On intraflagellar transport protein 25 homolog, the binder covered a surface made mostly of loops, where a hydrophobic patch of phenylalanine and leucine side chains lay among acidic residues. The binder was a nanobody (VHH), and each of its variants was ranked against the running best. All structures and outcomes here were computed, not measured, so every effect on binding is a prediction.

Target sequence: MLDVALASAGAQVVLATSSDENFPPENIIDGSGSTFWLTTGLFPQEFIISFTNLMNINNIRLLTTNVEGLSIERSVQNEPVNFEPLTEKVLEFVEGELQSEDIQVDATTAHHLRFVIKSGFDHFISIHRVNVNGSAVH

Starting nanobody: EVQLVESGGGLVQPGRSLTLSCAASGSISISDVMGWYRQAPGKQRELVAAILSRRIYYADSVKGRFTISRDNAKNSIYLQMNSLRPEDTALYYCARINLATGQRRYWGQGTQVTVSS

Predicted structure:
Amino acid sequence: MLDVALASAGAQVVLATSSDENFPPENIIDGSGSTFWLTTGLFPQEFIISFTNLMNINNIRLLTTNVEGLSIERSVQNEPVNFEPLTEKVLEFVEGELQSEDIQVDATTAHHLRFVIKSGFDHFISIHRVNVNGSAVH
Amino acid sequence: EVQLVESGGGLVQPGRSLTLSCAASGSISISDVMGWYRQAPGKQRELVAAILSRRIYYADSVKGRFTISRDNAKNSIYLQMNSLRPEDTALYYCARINLATGQRRYWGQGTQVTVSS
């Protein structure tokens, strides 16, 4: 099993609803927990990660700050359309360290994942990394 | 240890202006959210204004009247408060959050602003 959400594995962030040039959405998939995407608009904010192919995925790990309400959707289409609900979470506020979530999604296929940040503990939130363990569907 | 020191509060008449200052003991980085919060007696603390890099947020209740600014050379942020109203009466706090590390929000001692005839 590999991290299929890495830019080095061919993944792309194909949509982000806000961007700051110092903290661009590509930082979500660069494999580093010390870089981040900064949201610069009102909630909800969202981003879409597209894999190189349709993948079997097992879990999704997130490193973030100030995220409260989170919804994850998936699409199996070649294009990032027709998303279906996958999971919803309400993250806890964490003082002094990054929020860390490990979400099990065993037996799920996806070509694209859509992350919707519905609310936050502060106006600015950051997404440091999304790690998706999975493999190509044959 | 990072400390934040607020100053510039006072008693003023409605319609007047004040400038609040917040000095940080350590360097303010590009990843730091600096903000002003206020808490009136019996009310919850509310975010008034925040600045990160070149991005600025204002609460609706102060938009058009208050201006936040940052001077990186002085490790300081400011809140220019114009057209003050009695409902702006509160203890004003400066806060810092480093988004790169998730390092905790630091509250200063606060500076009192009282708007009264």

Residues are numbered sequentially along each chain, not by an antibody scheme, and mutations always refer to the binder. At the start, the binder's CDR1 loop rested on the target's Asn22, Phe23, Phe36 and Phe124, while CDR2 stretched from the target's Asp20 across Leu38 to His123. CDR3 met the target's Phe36, Asp122, His128 and Glu95–Glu97 loop, and the binder's framework residue Tyr37 hydrogen-bonded to that same Asp122.

## Trial 1: S31A + G102M

Ser31 in CDR1 lay against the target's Phe36, and Gly102 in CDR3 formed backbone-to-backbone hydrogen bonds with the target's Gly96 and Glu97. The variant ranked worse than the start and could not be placed with confidence. Methionine may have disturbed a close backbone pairing that suited glycine, although its effect was not separated from that of S31A.

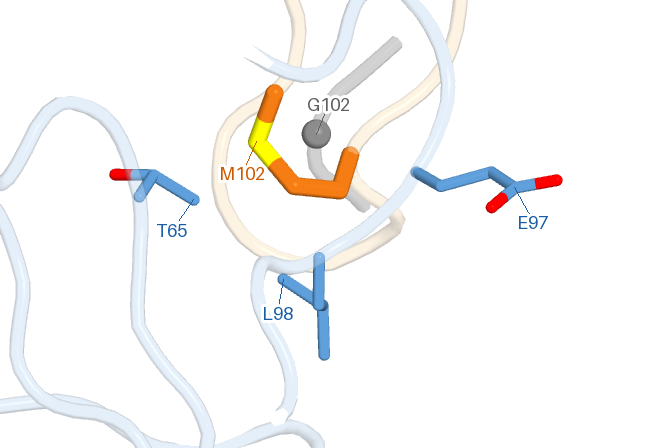
G102M beside the target's Thr65, Glu97 and Leu98, with the old residue in gray, the new side chain in orange and target residues in blue. Each close-up shows one of several predicted models, with close polar atoms joined by dashes; the discussion ignores those that don't recur across predictions.

## Trial 2: I30M + V33L

Both mutations fell in CDR1, where Ile30 touched the target's Asn22 and Phe23, and Val33 its Phe124. Together they were predicted to be harmful. No reliable binding mode emerged. Both replacements were still hydrophobic, so the compact, beta-branched shape of one or both original residues may have mattered.

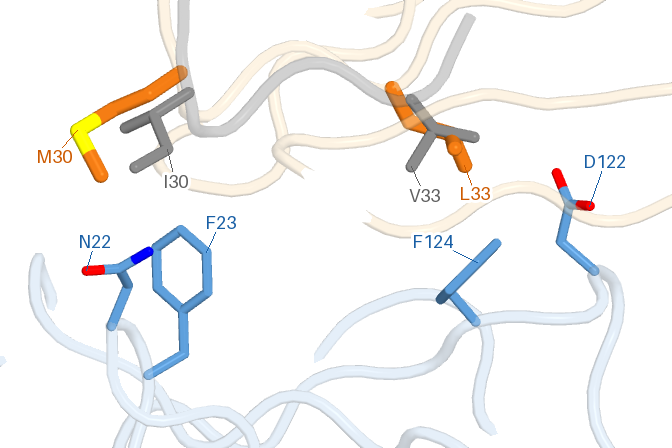
I30M + V33L near the target's Asn22, Phe23, Asp122 and Phe124.

## Trial 3: I30W + L52F

Aromatic rings replaced Ile30, next to the target's Asn22 and Phe23, and CDR2's Leu52, which rested on the target's Leu38 and Phe124. This design ranked worse, leaving the start as the running best. Its position on the target was uncertain, perhaps because the rings were too bulky for the hydrophobic patch.

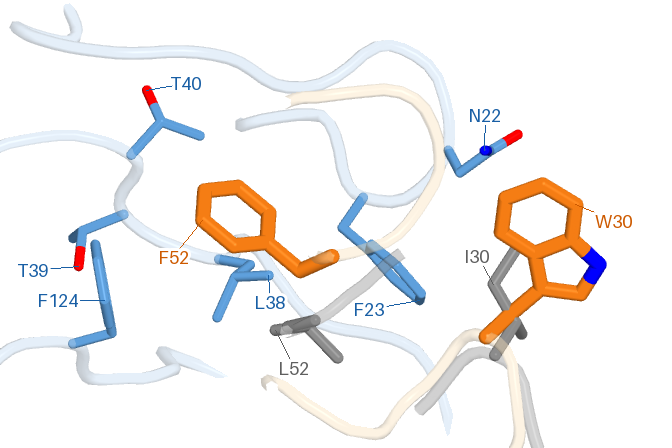
I30W + L52F with the target's Asn22, Phe23, Leu38 and Phe124.

## Trial 4: R55S + I97K

Arg55 in CDR2 made a salt bridge with the target's Asp20, hydrogen-bonded to its Ser19 backbone and lay against its Thr40 and Phe124. Ile97 in CDR3 only grazed the target's Asp122. The variant ranked far better and became the running best, carrying both mutations forward.

Ser55 hydrogen-bonded to the target's Asp20 and still touched Phe124, while Lys97 just brushed the target's Asn66 and Val94. The binder's Ser53 gained its own hydrogen bond to Asp20, and both it and Leu52 now reached the target's Phe23. The smaller residue at 55 may have let CDR2 settle closer, outweighing the lost salt bridge, though lysine's charge could also have suited this acidic surface.

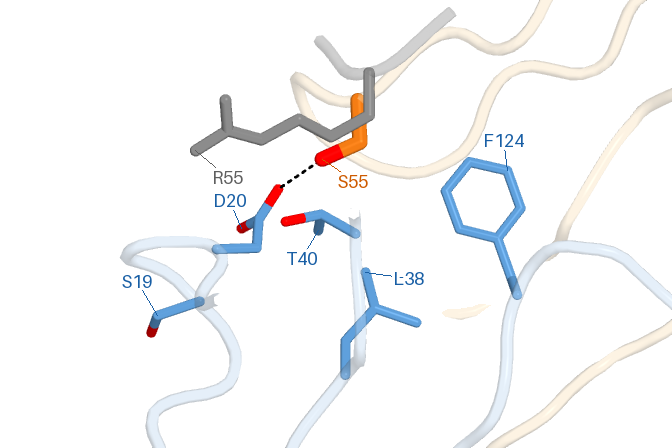
R55S among the target's Ser19, Asp20, Thr40 and Phe124.

## Trial 5: R54Y + L99I

Arg54 in CDR2 formed a salt bridge with the target's Glu21. Leu99 in CDR3 sat on the target's Phe36 and hydrogen-bonded through its backbone to His128. Replacing them was predicted to be harmful.

Tyr54 touched the target's Glu21 and Asn22 and made a backbone hydrogen bond to Asp20. Ile99 met the target's Phe36, Thr65 and Phe124–Ser126 but lost the His128 bond. The binder's Ser31 and Leu52 also came away from Phe36 and Phe23, respectively, suggesting that the new contacts came at the cost of the surrounding fit.

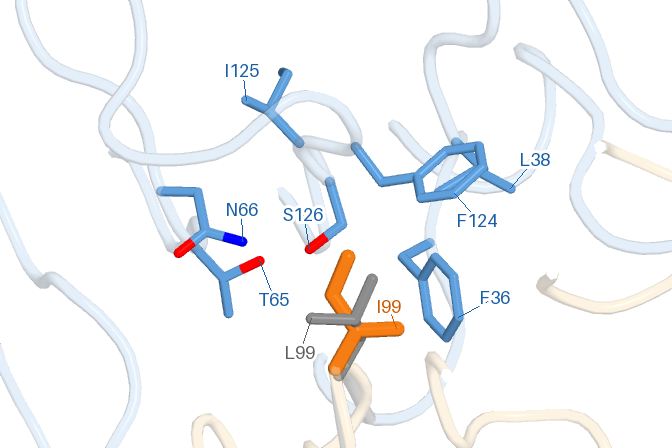
L99I surrounded by the target's Phe36, Thr65, Phe124, Ile125 and Ser126.

## Trial 6: T101G + R104L

In CDR3, Thr101 skimmed the target's Gly96–Leu98, and Arg104 lay along the target's Glu95. The pair ranked far worse than the running best. Gly101 had no lasting contact, and Leu104 touched the target's Gly96 instead of Glu95. New contacts by the binder's Lys97 and Gln103 did not compensate. A looser CDR3, or the loss of positive charge beside an acidic loop, could have been responsible.

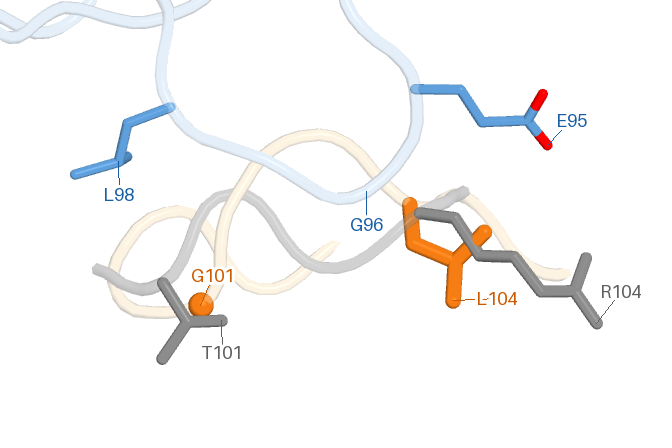
T101G + R104L alongside the target's Glu95, Gly96 and Leu98.

## Trial 7: S55V + T101Y

Ser55 hydrogen-bonded to the target's Asp20 and touched its Phe124, whereas Thr101 hardly met its Gly96–Leu98 stretch. These mutations were predicted to be very harmful, and no dependable complex was obtained. Valine had no hydroxyl to offer Asp20, and tyrosine may have changed the shape of CDR3.

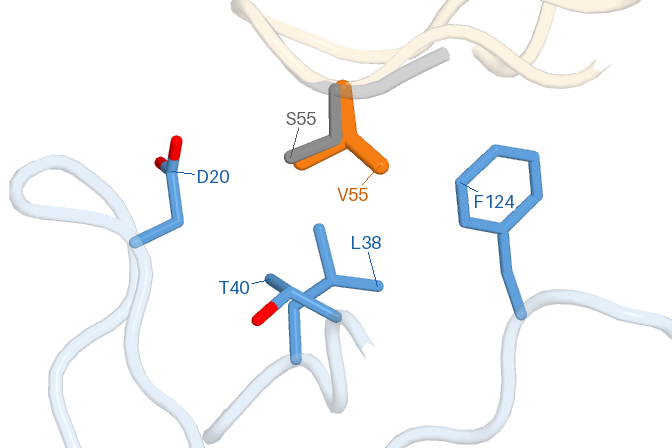
S55V facing the target's Asp20, Leu38, Thr40 and Phe124.

## Trial 8: S31E + S55K

Charged residues replaced Ser31, on the target's Phe36, and Ser55, hydrogen-bonded to the target's Asp20. The result ranked far worse. Glu31 lay against the target's Phe23 and Phe36, probably a poor setting for a carboxylate. Lys55 touched the target's Asp20, Thr40 and Phe124 but made neither a hydrogen bond nor a salt bridge, despite the nearby opposite charge.

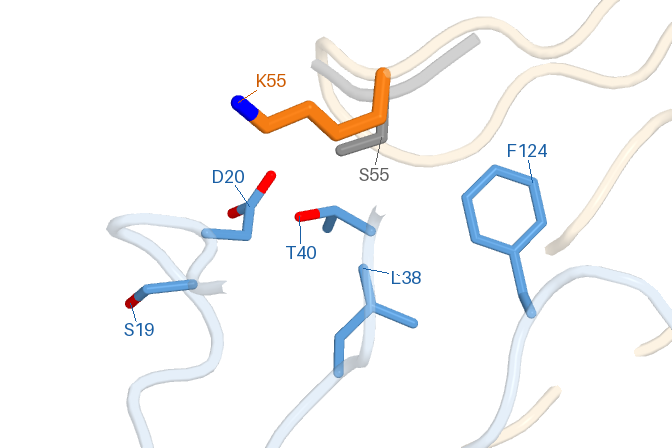
S55K next to the target's Asp20, Thr40 and Phe124.

## Trial 9: S31I + T101W

Larger hydrophobic residues replaced Ser31, beside the target's Phe36, and Thr101, at the fringe of its Gly96–Leu98 stretch. Against the running best, the variant ranked far worse. It had no well-defined position, so contacts could not explain the result, though crowding at either site was plausible.

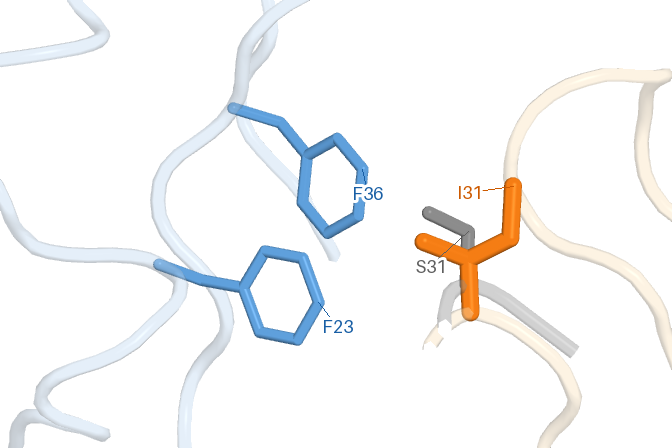
S31I by the target's Phe23 and Phe36.

## Trial 10: L52I + R105K

Leu52 contacted the target's Phe23, Leu38 and Phe124. Arg105 in CDR3 made a salt bridge with the target's Asp122 and a backbone hydrogen bond to its Glu95. The mutations were predicted to be very helpful, and both were kept in the new running best.

Ile52 retained the target's Leu38 and Phe124 but left Phe23, and Lys105 kept only the salt bridge. Elsewhere, the binder's Tyr57 gained contact with the target's Phe124, and Leu99 with the target's Ser126. Changing shape while preserving chemistry may have seated the neighboring residues better, but the contacts explained little of so large a gain.

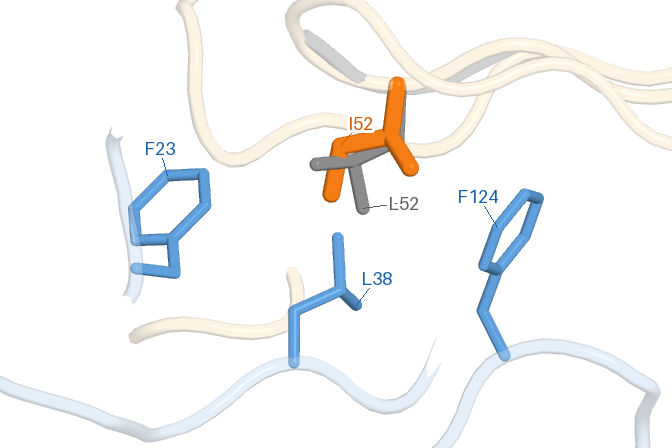
L52I with the target's Phe23, Leu38 and Phe124.

## Trial 11: A50K + G102Q

Ala50 in CDR2 touched the target's Phe124, and Gly102 paired with the backbone of the target's Gly96 and Glu97. This variant ranked far worse. Lys50 formed a salt bridge with the target's Asp122, but the binder's Tyr37 lost its hydrogen bond there, suggesting competition for the carboxylate. Gln102 lay against the target's Thr65 and Gly96–Leu98 without the backbone bonds. Either trade could have been costly.

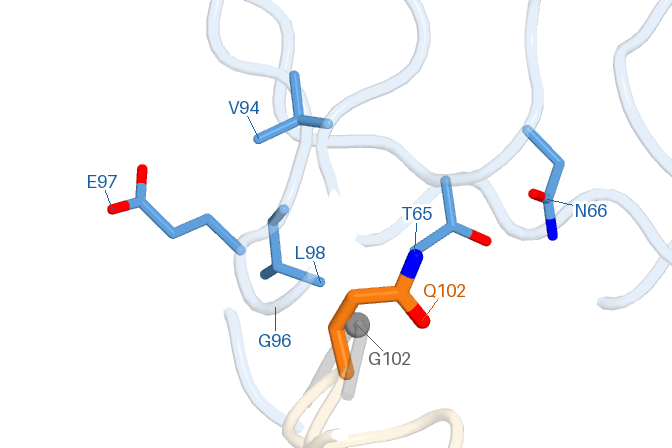
G102Q near the target's Thr65, Gly96, Glu97 and Leu98.

## Trial 12: A50S + Y57H

Ala50 and Tyr57, both in CDR2, rested on the target's Phe124, with Tyr57 also touching its His123. The pair was predicted to be harmless, ranking about the same, and was not carried forward. Ser50 and His57 kept the same partners, probably because one was still small and the other still a flat ring.

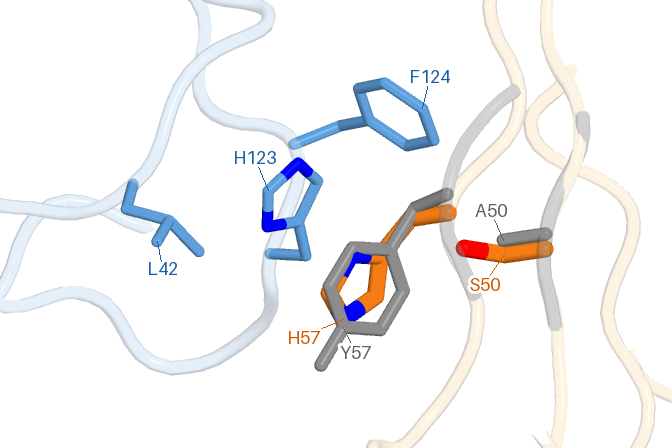
A50S + Y57H beside the target's Leu42, His123 and Phe124.

## Trial 13: S53D + R54D

Ser53 in CDR2 hydrogen-bonded to the target's Asp20 and Asn22 and touched its Phe23. Arg54 made a salt bridge with the target's Glu21 and a backbone hydrogen bond to Asp20. With two aspartates the design ranked about the same, and the running best stood.

Asp53 kept the Asn22 bond and the Phe23 contact but sat near the like charge of Asp20, which Asp54 only grazed. The contacts did not explain this tolerance, although exposure to water might have softened the repulsion.

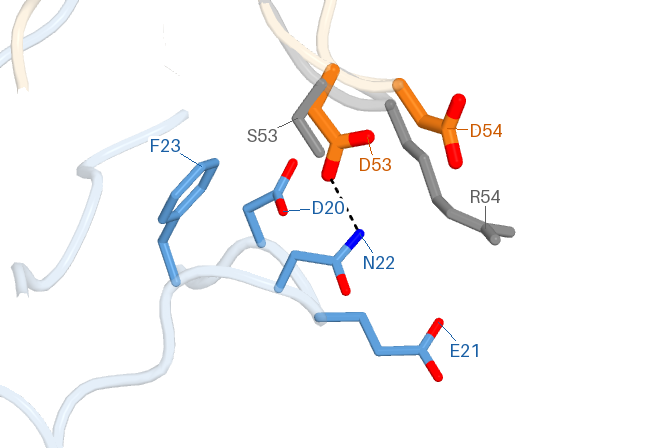
S53D + R54D along the target's Asp20, Glu21, Asn22 and Phe23.

## Trial 14: Y57T + K105Y

Tyr57 covered the target's His123 and Phe124, while Lys105 was salt-bridged to its Asp122. Changing both was predicted to be very harmful. Thr57 kept the same neighbors, and Tyr105 made only a hydrogen bond to Asp122. The binder's Leu47 reached the target's His123, but Arg54, Ser55 and Leu99 lost contacts. Removing the charge pair, the ring at 57, or both probably loosened the fit.

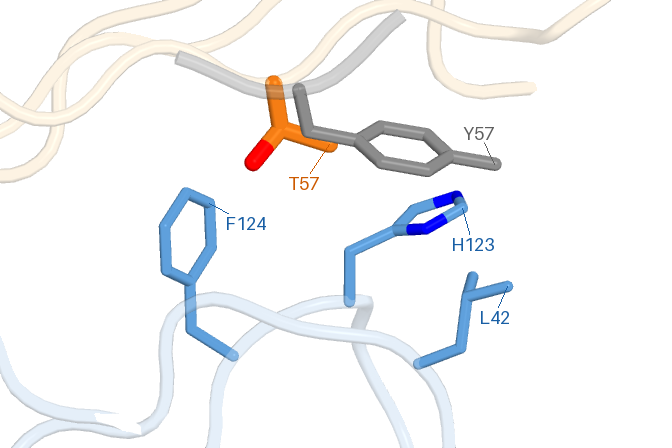
Y57T opposite the target's Leu42, His123 and Phe124.

## Trial 15: S55D + T101S

Ser55 hydrogen-bonded to the target's Asp20 and touched its Thr40 and Phe124, while Thr101 made glancing contact with its Gly96–Leu98 stretch. The variant ranked far worse, and its placement was unreliable. Asp55 may have been repelled by the target's Asp20. However, every variant lacking Thr101 had ranked far worse, so even the modest T101S could have contributed.

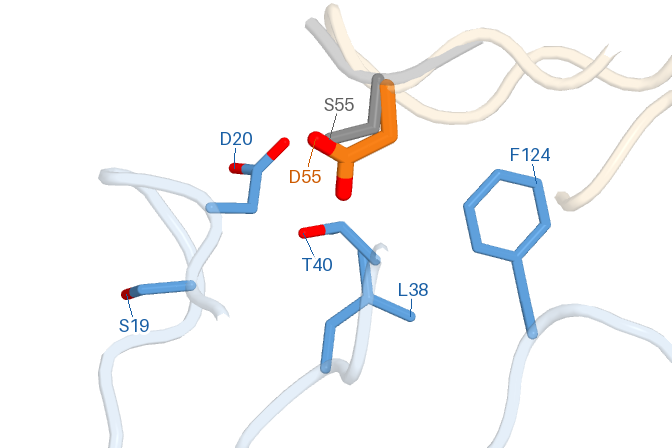
S55D laid onto the earlier design's pose, near the target's Asp20, Thr40 and Phe124.

## Trial 16: R54I + L99S

Arg54 engaged the target's Asp20 and Glu21, and Leu99 its Phe36, Ser126 and His128. The mutated design ranked far worse. It sat differently on the target, with Ile54 against the target's Thr65 and Gly96–Leu98, and Ser99 scarcely reaching His123 and Phe124. Since losing Arg54 had been tolerated in trial 13, loss of leucine's hydrophobic packing seemed the likelier cause, though it was not tested alone.

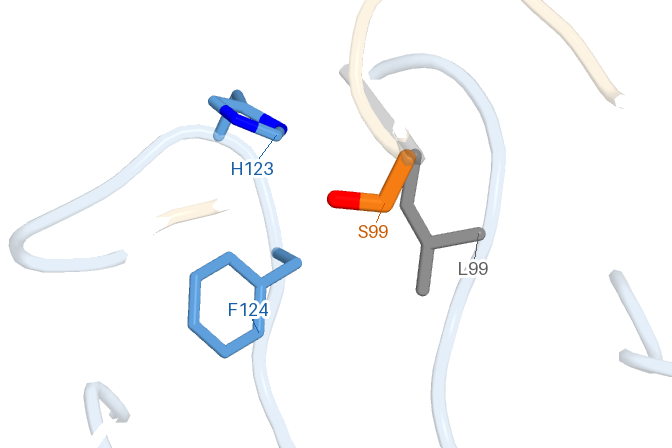
L99S by the target's His123 and Phe124, with the old binder laid onto the new pose.

## Trial 17: I52Y + Q103N

Ile52 sat against the target's Leu38 and Phe124, and Gln103 in CDR3 only brushed the target's Gly96. The combination was predicted to be very harmful and gave no convincing binding mode. Like the variant with phenylalanine in trial 3, it suggested limited room for a ring at position 52, though a second mutation was present both times.

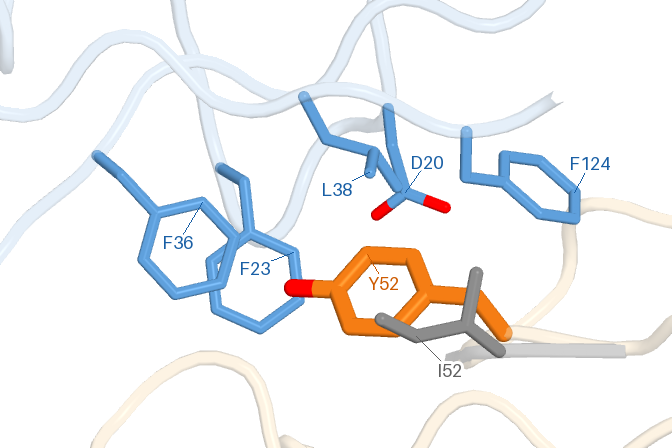
I52Y laid onto the earlier design's pose, among the target's Phe23, Phe36, Leu38 and Phe124.

## Trial 18: K97N + L99H

Lys97 lightly touched the target's Asn66 and Val94, while Leu99 rested on its Phe36 and Ser126 and made a backbone bond to His128. This variant ranked worse. Asn97 skirted the target's Asn66 and Asp122. His99 kept the target's Phe36 and His128, exchanged Ser126 for Phe124 and Ile125, and hydrogen-bonded to Thr65. A polar ring may have suited this largely hydrophobic spot less well, or the lost charge at 97 may have mattered.

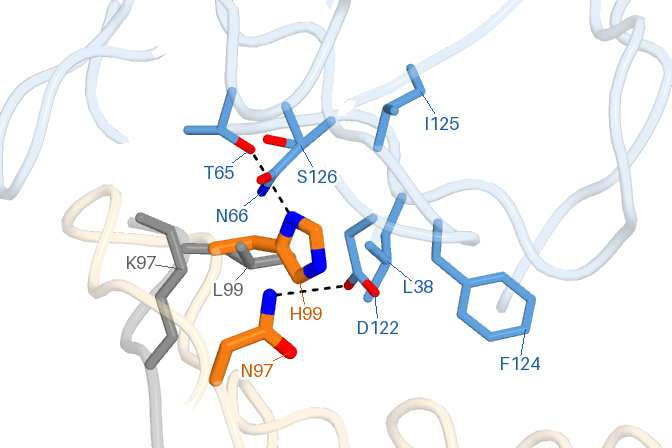
K97N + L99H with the target's Thr65, Asn66, Asp122, Phe124 and Ile125.

## The design and its interface

The overall best was the design from trial 10, which carried L52I + R55S + I97K + R105K and ranked far better than the start.

Final nanobody: EVQLVESGGGLVQPGRSLTLSCAASGSISISDVMGWYRQAPGKQRELVAAIISRSIYYADSVKGRFTISRDNAKNSIYLQMNSLRPEDTALYYCARKNLATGQRKYWGQGTQVTVSS

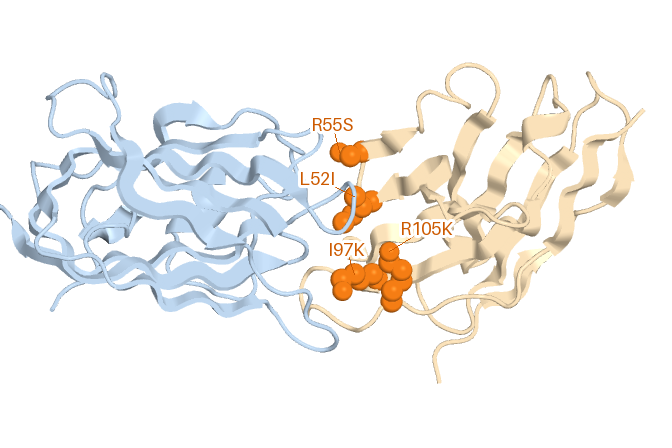
The whole final complex, with the target in pale blue, the binder in pale orange and the side chains that differ from the start as orange spheres.

Because mutations came in pairs, the preferences of single positions remained inferences. The predictions favored compact side chains over the target's Phe23, Phe36, Leu38 and Phe124: the binder's Ile30, Ser31, Val33, Ile52 and Leu99. Around the target's Phe124 they accepted alanine or serine at binder position 50, and tyrosine or histidine at 57.

At the acidic rim, they favored the binder's Ser55 hydrogen-bonding to the target's Asp20, Tyr37 and Lys105 sharing the target's Asp122, and Lys97 nearby. They also favored keeping Thr101, Gly102 and Arg104 where CDR3 paired with the target's Glu95–Glu97 loop. Binder positions 53 and 54 appeared more tolerant, accepting aspartates together. The changes to avoid, on these predictions, were aromatic rings at 52, long, charged or hydrophobic residues at 55, larger residues at 31, 50 or 102, replacement of Leu99 or Thr101, and loss of the positive charge at 105.